Scientist: The target is a MIP18 family-like domain-containing protein from Chloroflexota: MTETNNRTPLSEEAVREALRQVVDPEIGMDVVALGLIRELILEPDRSHVKMLLTTPFCPYGPQLLEQVRLTVQDVTGVPTTIEFSPELWDPSMIEEGAAQDWGLFY

The starting minibinder is: PSRLERYYRRLLRELDIVVKRMDPESPIGRFVIEIHRKVKSAKFQDAIRSGSIPRRNLRIILRFLKRFTEDPRAKRFFDEFDRFLAQ

Predicted starting complex, target first:
């Protein structure tokens, strides 16, 4: 069924919110909270994601990248590609305020 | 003292050692030092003693500490505490 597209495209924020359901299985935090999503390119007919991993030795790395790609593809309804970023992850990339979710609360 | 409180006291001792070996100018070192400061706080200690600390959040802390600590003894302890919280 060919749908008439809503003339308002999905925002980067909406896609990022969908990605919060993708959890790094070693840490237990979502990929957005960890700061792993470095770039989102959202076009009417394609999407592209640039992403990090918290360690190059993560045995779940390829699976996690594929989960992110499929999540963006499902939400946007368009073909999505994904690219691993050579940038090294560090704790400063953790989303502001996420510390309350992982135990530095008061 | 409860088992949770005994684990917490050992966590404090292990963090004292781990923090001294960290570079305080590195992003990882600053992060671990901040964890240590928060874990030492009276509010955190009260939450441990009352049993009100959310286990999920403490487990995330322990997984970060395990990831960033090179000392095998400390790593084994963080893993052991994490497993205790999973029960």
């Amino acid at each position: 069924m060919t749908e008439t597209n809503n003339r308002t495209p999905l925002s980067e924020e909406a896609v990022r919110e969908a990605l919060r359901q993708v959890v790094d299985p070693e840490i237990g935090m979502d990929v957005v909270a960890l700061g792993l999503i470095r770039e989102l390119i959202l076009e009417p007919d394609r999407s592209h994601v640039k992403m990090l991993l918290t360690t190059p030795f993560c045995p779940y790395g390829p699976q996690l990248l594929e989960q992110v790609r499929l999540t963006v593809q499902d939400v946007t309804g368009v073909p999505t590609t994904i690219e691993f970023s050579p940038e090294l992850w560090d704790p400063s990339m953790i989303e502001e305020g996420a510390a309350q979710d992982w135990g530095l609360f008061y | 003292p409860s088992r949770l409180e005994r684990y917490y006291r050992r966590l404090l001792r292990e963090l004292d050692i781990v923090v001294k070996r960290m570079d305080p100018e590195s992003p990882i070192g600053r992060f671990v030092i901040e964890i240590h400061r928060k874990v030492k706080s009276a509010k955190f200690q009260d939450a441990i003693r009352s049993g009100s600390i959310p286990r999920r959040n403490l487990r995330i802390i322990l997984r970060f500490l395990k990831r960033f600590t090179e000392d095998p003894r400390a790593k084994r302890f963080f893993d052991e505490f994490d497993r205790f919280l999973a029960q």

Where do they meet?

Colleague: Binder helices 2 and 4 cover a hydrophobic surface, mostly loops, that includes target I27, M29, W89, P91, I94, W102 and L104. Binder R67 adds a salt bridge to target E26. All structures and binding effects here are computed, not measured.

Scientist: What happens with K43Q, N57T, I61F and F64V together?

Colleague: That mutant is computed to be strongly unfavorable, and it has no reliable pose. Binder F64 originally reaches target I27, M29, W89 and their neighbors, so valine may leave a hollow, though any of the replacements could contribute.

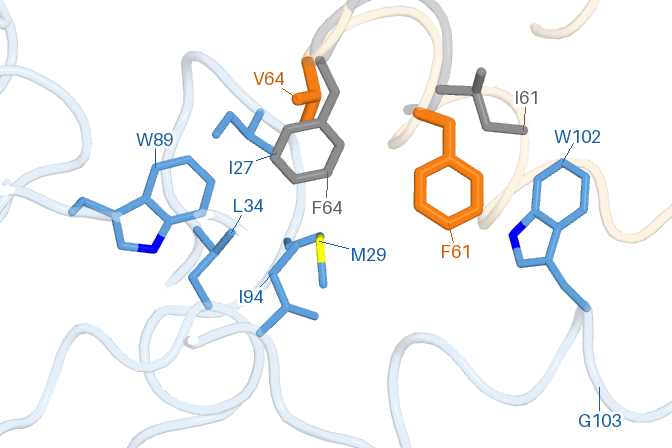
F64V and I61F near target I27, W89 and W102, with old side chains gray, new ones orange and target residues blue. The close-ups each come from a single predicted structure, whose polar contacts are dashed; the text follows the consensus of the predictions, so the two can differ.

Scientist: And F31Y, I35V, I53A and R67E?

Colleague: They are computed to be very unfavorable, leaving the binder's placement uncertain. Glutamate at binder 67 would face target E26, plausibly turning attraction into repulsion, but its effect is not isolated.

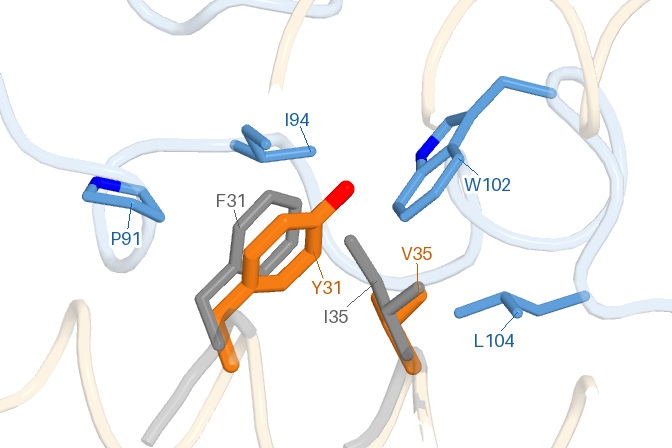
F31Y and I35V, overlaid on the earlier pose, near target P91, I94 and L104.

Scientist: What about I53M alone?

Colleague: It is computed to be about neutral. Neither side chain at this loop position keeps steady contact with the target, and the starting design remains the incumbent.

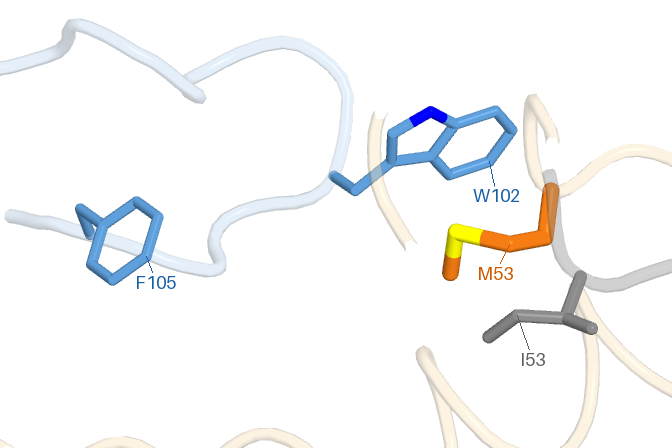
I53M with target W102 and F105.

Scientist: How does K38N fare?

Colleague: This replacement is computed to be favorable, giving a new incumbent. On helix 2, lysine simply rests against target L104. Asparagine hydrogen-bonds to the backbone of target L104 and Y106 and lies against F105 and Y106, suggesting that a short amide suits this loop. Binder F31 also trades target W102 for L104 and F105.

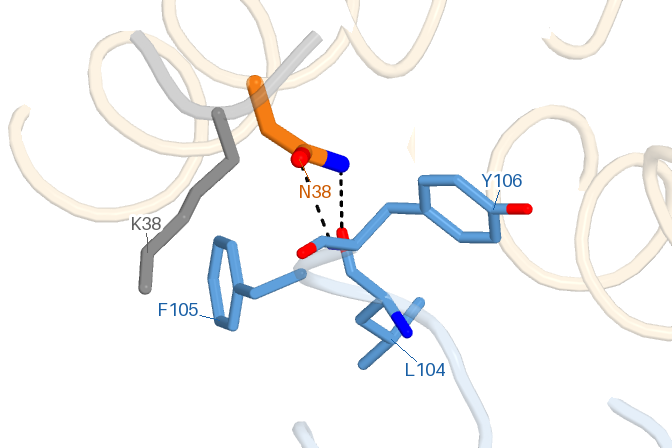
K38N beside target L104, F105 and Y106.

Scientist: What does F44K do?

Colleague: The effect is computed to be severely unfavorable, with no dependable pose. In the incumbent, this helix 3 ring touches target Y106. Lysine might sacrifice that contact or disturb the binder's own packing.

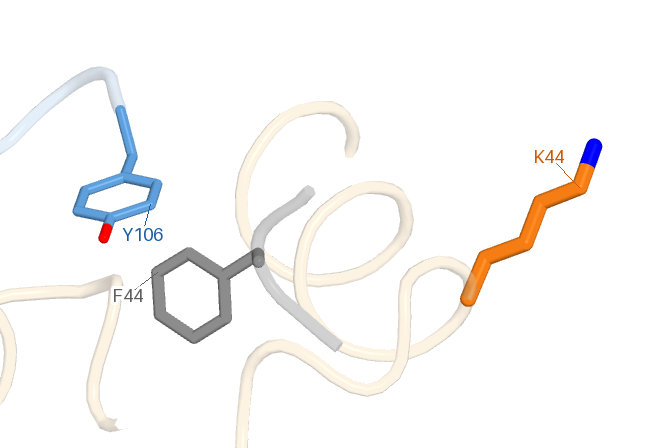
F44K, overlaid on the earlier pose, near target Y106.

Scientist: Suppose we combine V19T, A42R and I60V.

Colleague: The combination is computed to be favorable and becomes the incumbent. Only position 60 steadily touches the target, and valine there keeps target M29 and W102 while releasing L104. Binder N38 shifts a backbone hydrogen bond from target Y106 to G103. Binder F44 leaves target Y106, so that contact seems dispensable. No single replacement can take the credit.

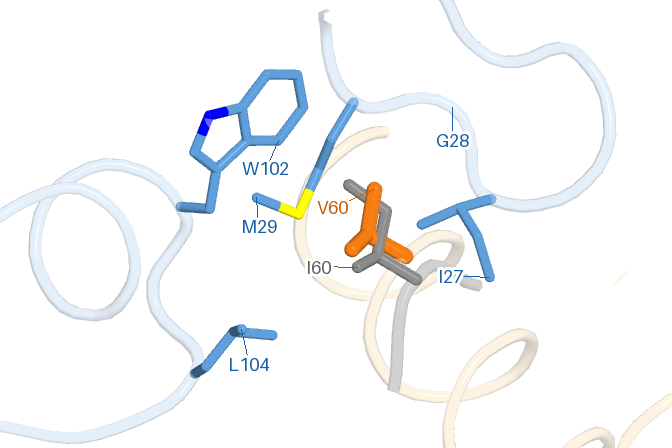
I60V among target M29, W102 and L104.

Scientist: What of I28S, N57K, F64L and F68L?

Colleague: Together they are computed to be favorable, and all are carried forward. Binder K57 hydrogen-bonds to the backbone of target D101, where asparagine used that of W102, and its charge may suit the acidic neighbor. The others shrink: binder S28 grazes target P91, L64 retains target I27 and L104, and L68 keeps target P91. Both leucines give up target W89, so the contacts do not readily explain the gain.

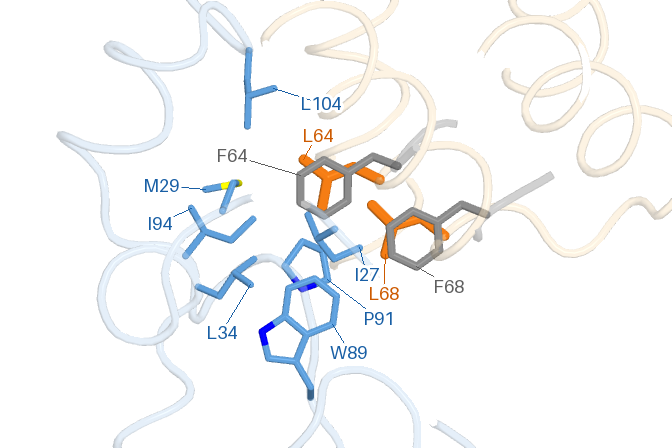
F64L and F68L near target I27, W89, P91 and L104.

Scientist: And R63E?

Colleague: It is computed to be strongly unfavorable. Both side chains lean on target I27, and binder R67 even regains its salt bridge, though it leaves target W89. A likely cause is the new negative charge near target E26.

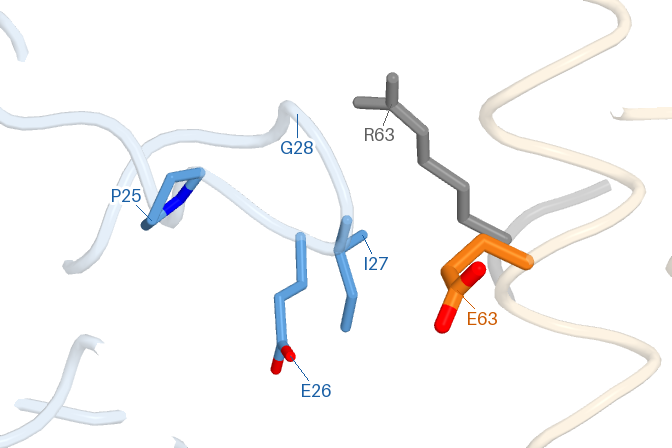
R63E beside target P25, E26, I27 and G28.

Scientist: How about S28T, F31Y and R67Q?

Colleague: This set is computed to be markedly unfavorable. Positions 28 and 31 keep their partners, while glutamine preserves the backbone bond to target T54 but exchanges W89 for I27. Losing positive charge or putting a hydroxyl in a greasy patch could each be costly.

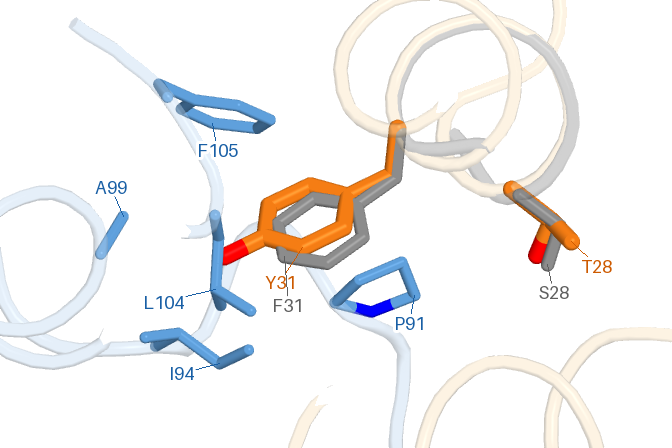
F31Y and S28T near target P91, I94, L104 and F105.

Scientist: What comes of P27A, K43L, R63F and R67A?

Colleague: The mutant is computed to be highly unfavorable and cannot be placed reliably. All these positions touch the target in the incumbent. Removing both arginines near target E26 is one possible explanation.

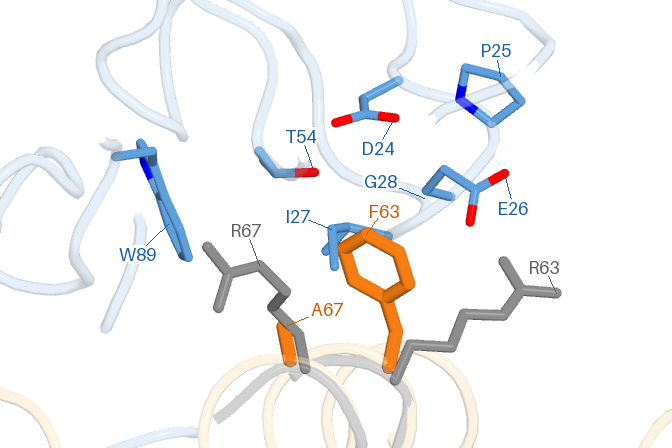
R63F and R67A, overlaid on the earlier pose, near target E26, I27, T54 and W89.

Scientist: And R3L, Y7R and I61S?

Colleague: They are computed to be unfavorable. The helix 1 positions make no steady target contact before or after. Binder I61 nestles against target L104, whereas serine only brushes G103 and L104, and binder N38 loses its bond to target G103. Weaker support for that loop may be responsible.

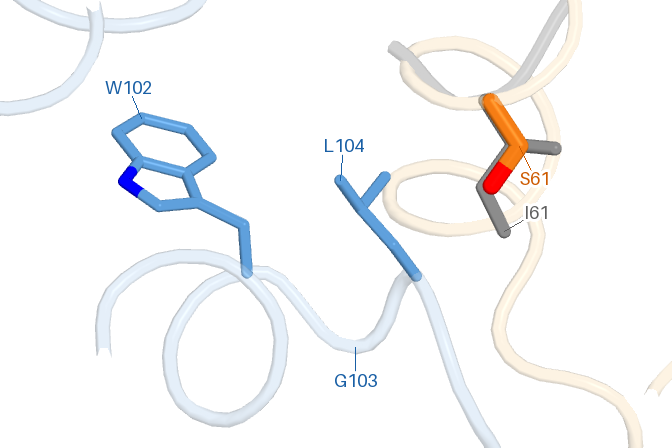
I61S near target W102, G103 and L104.

Scientist: What does I35L change?

Colleague: Its effect is computed to be negligible, so the incumbent stays. Leucine meets target L104 and F105 more fully than isoleucine, but binder F31 loses target L104, perhaps cancelling the gain.

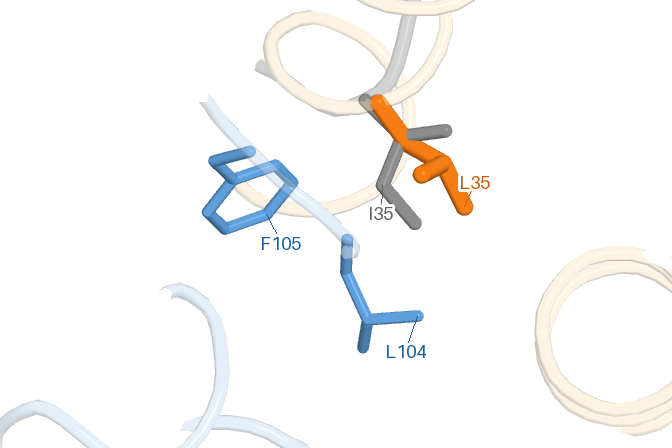
I35L beside target L104 and F105.

Scientist: Take R30K, R56K, I61S and L68F.

Colleague: That group is computed to be strongly unfavorable. The restored ring reaches target W89 and D90 as well as P91, and serine bonds to the backbone of target G103. However, position 61 stops packing against target L104 and position 56 leaves target W102, losses that may outweigh those gains. Position 30 stays out of contact.

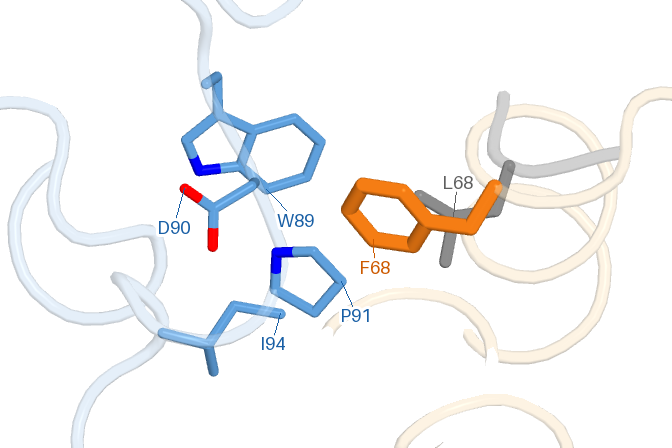
L68F near target W89, D90 and P91.

Scientist: What about S28W, N38F and K43L?

Colleague: These are computed to be very unfavorable. Tryptophan gains target W89, but leucine loses the lysine's contact with target Y106. Binder F38 moves to target W102, and its ring cannot make asparagine's hydrogen bonds to target G103 and L104, which probably contributes.

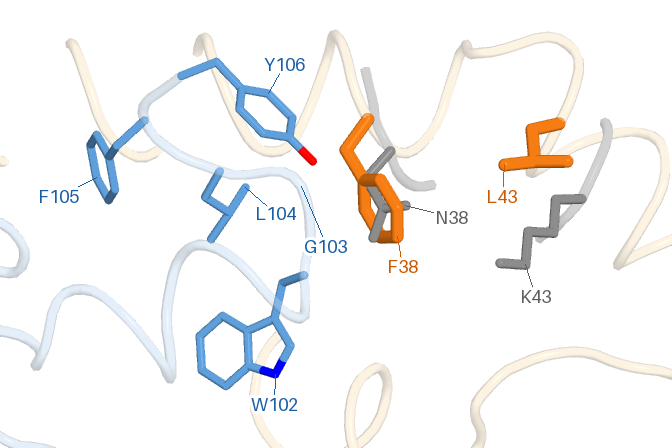
N38F and K43L along target W102 through Y106.

Scientist: And L64A by itself?

Colleague: The replacement is computed to be sharply unfavorable. Alanine loses target I27 and scarcely reaches L104, while binder N38 loses its bond to target G103. Position 64 apparently needs enough hydrophobic bulk to span the two target loops.

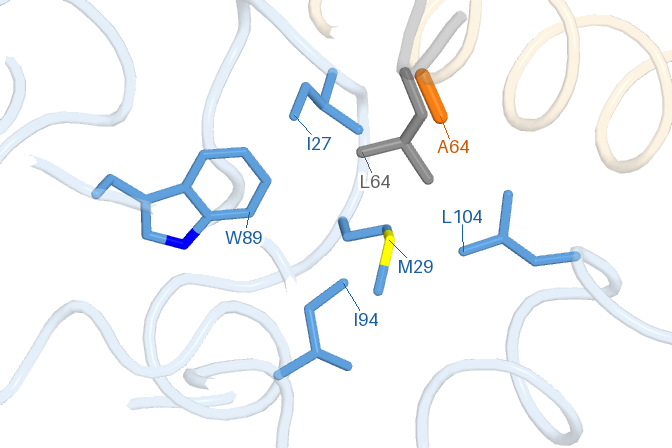
L64A among target I27, M29 and L104.

Scientist: How do S28W, E34Y, K43S and K57N fare?

Colleague: Together they are computed to be heavily unfavorable, with no trustworthy pose. In the incumbent, binder E34, K43 and K57 meet target F105, Y106 and D101 respectively, so several supports along one segment may be disturbed at once.

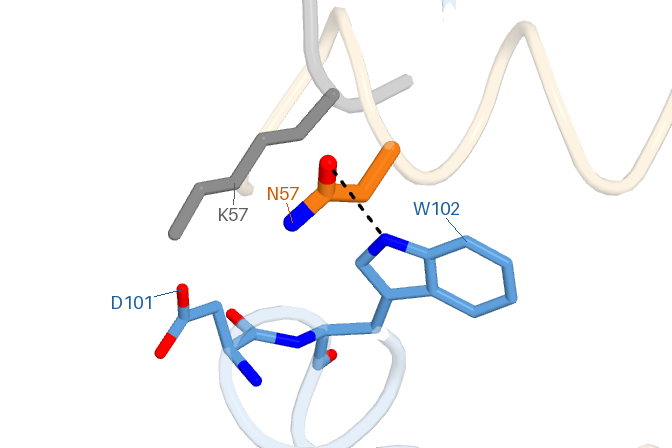
K57N near target D101 and W102.

Scientist: Which design is best overall?

Colleague: The incumbent carrying V19T, I28S, K38N, A42R, N57K, I60V, F64L and F68L. It is computed to be far more favorable than the start, with a confidently predicted interface: PSRLERYYRRLLRELDIVTKRMDPESPSGRFVIEIHRNVKSRKFQDAIRSGSIPRRKLRVILRLLKRLTEDPRAKRFFDEFDRFLAQ

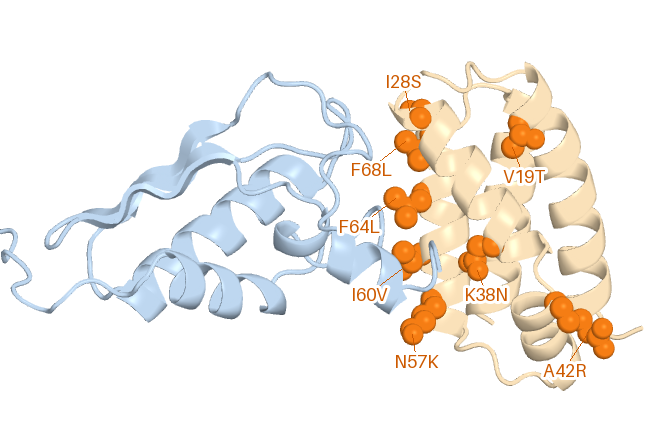
The final complex, with the target pale blue, the binder pale orange and the changed side chains as orange spheres.

Scientist: So what does this target want from a binder?

Colleague: The predictions favor asparagine at binder 38, bonding to the backbone of target G103 and L104, beside a hydrophobic face built from binder F31, V60, I61, L64 and L68. Leucine is enough at 64, but alanine is too small. Around that face they favor long, positive side chains: R63 and R67 near target E26, R56 and K57 on target W102, and K43 on target Y106.

They disfavor acidic residues near target E26, lysine at binder 44 and serine at 61. The evidence is clearest at 38, 44, 63 and 64, where single replacements isolate the effect. The other preferences are inferred from contacts and combined replacements.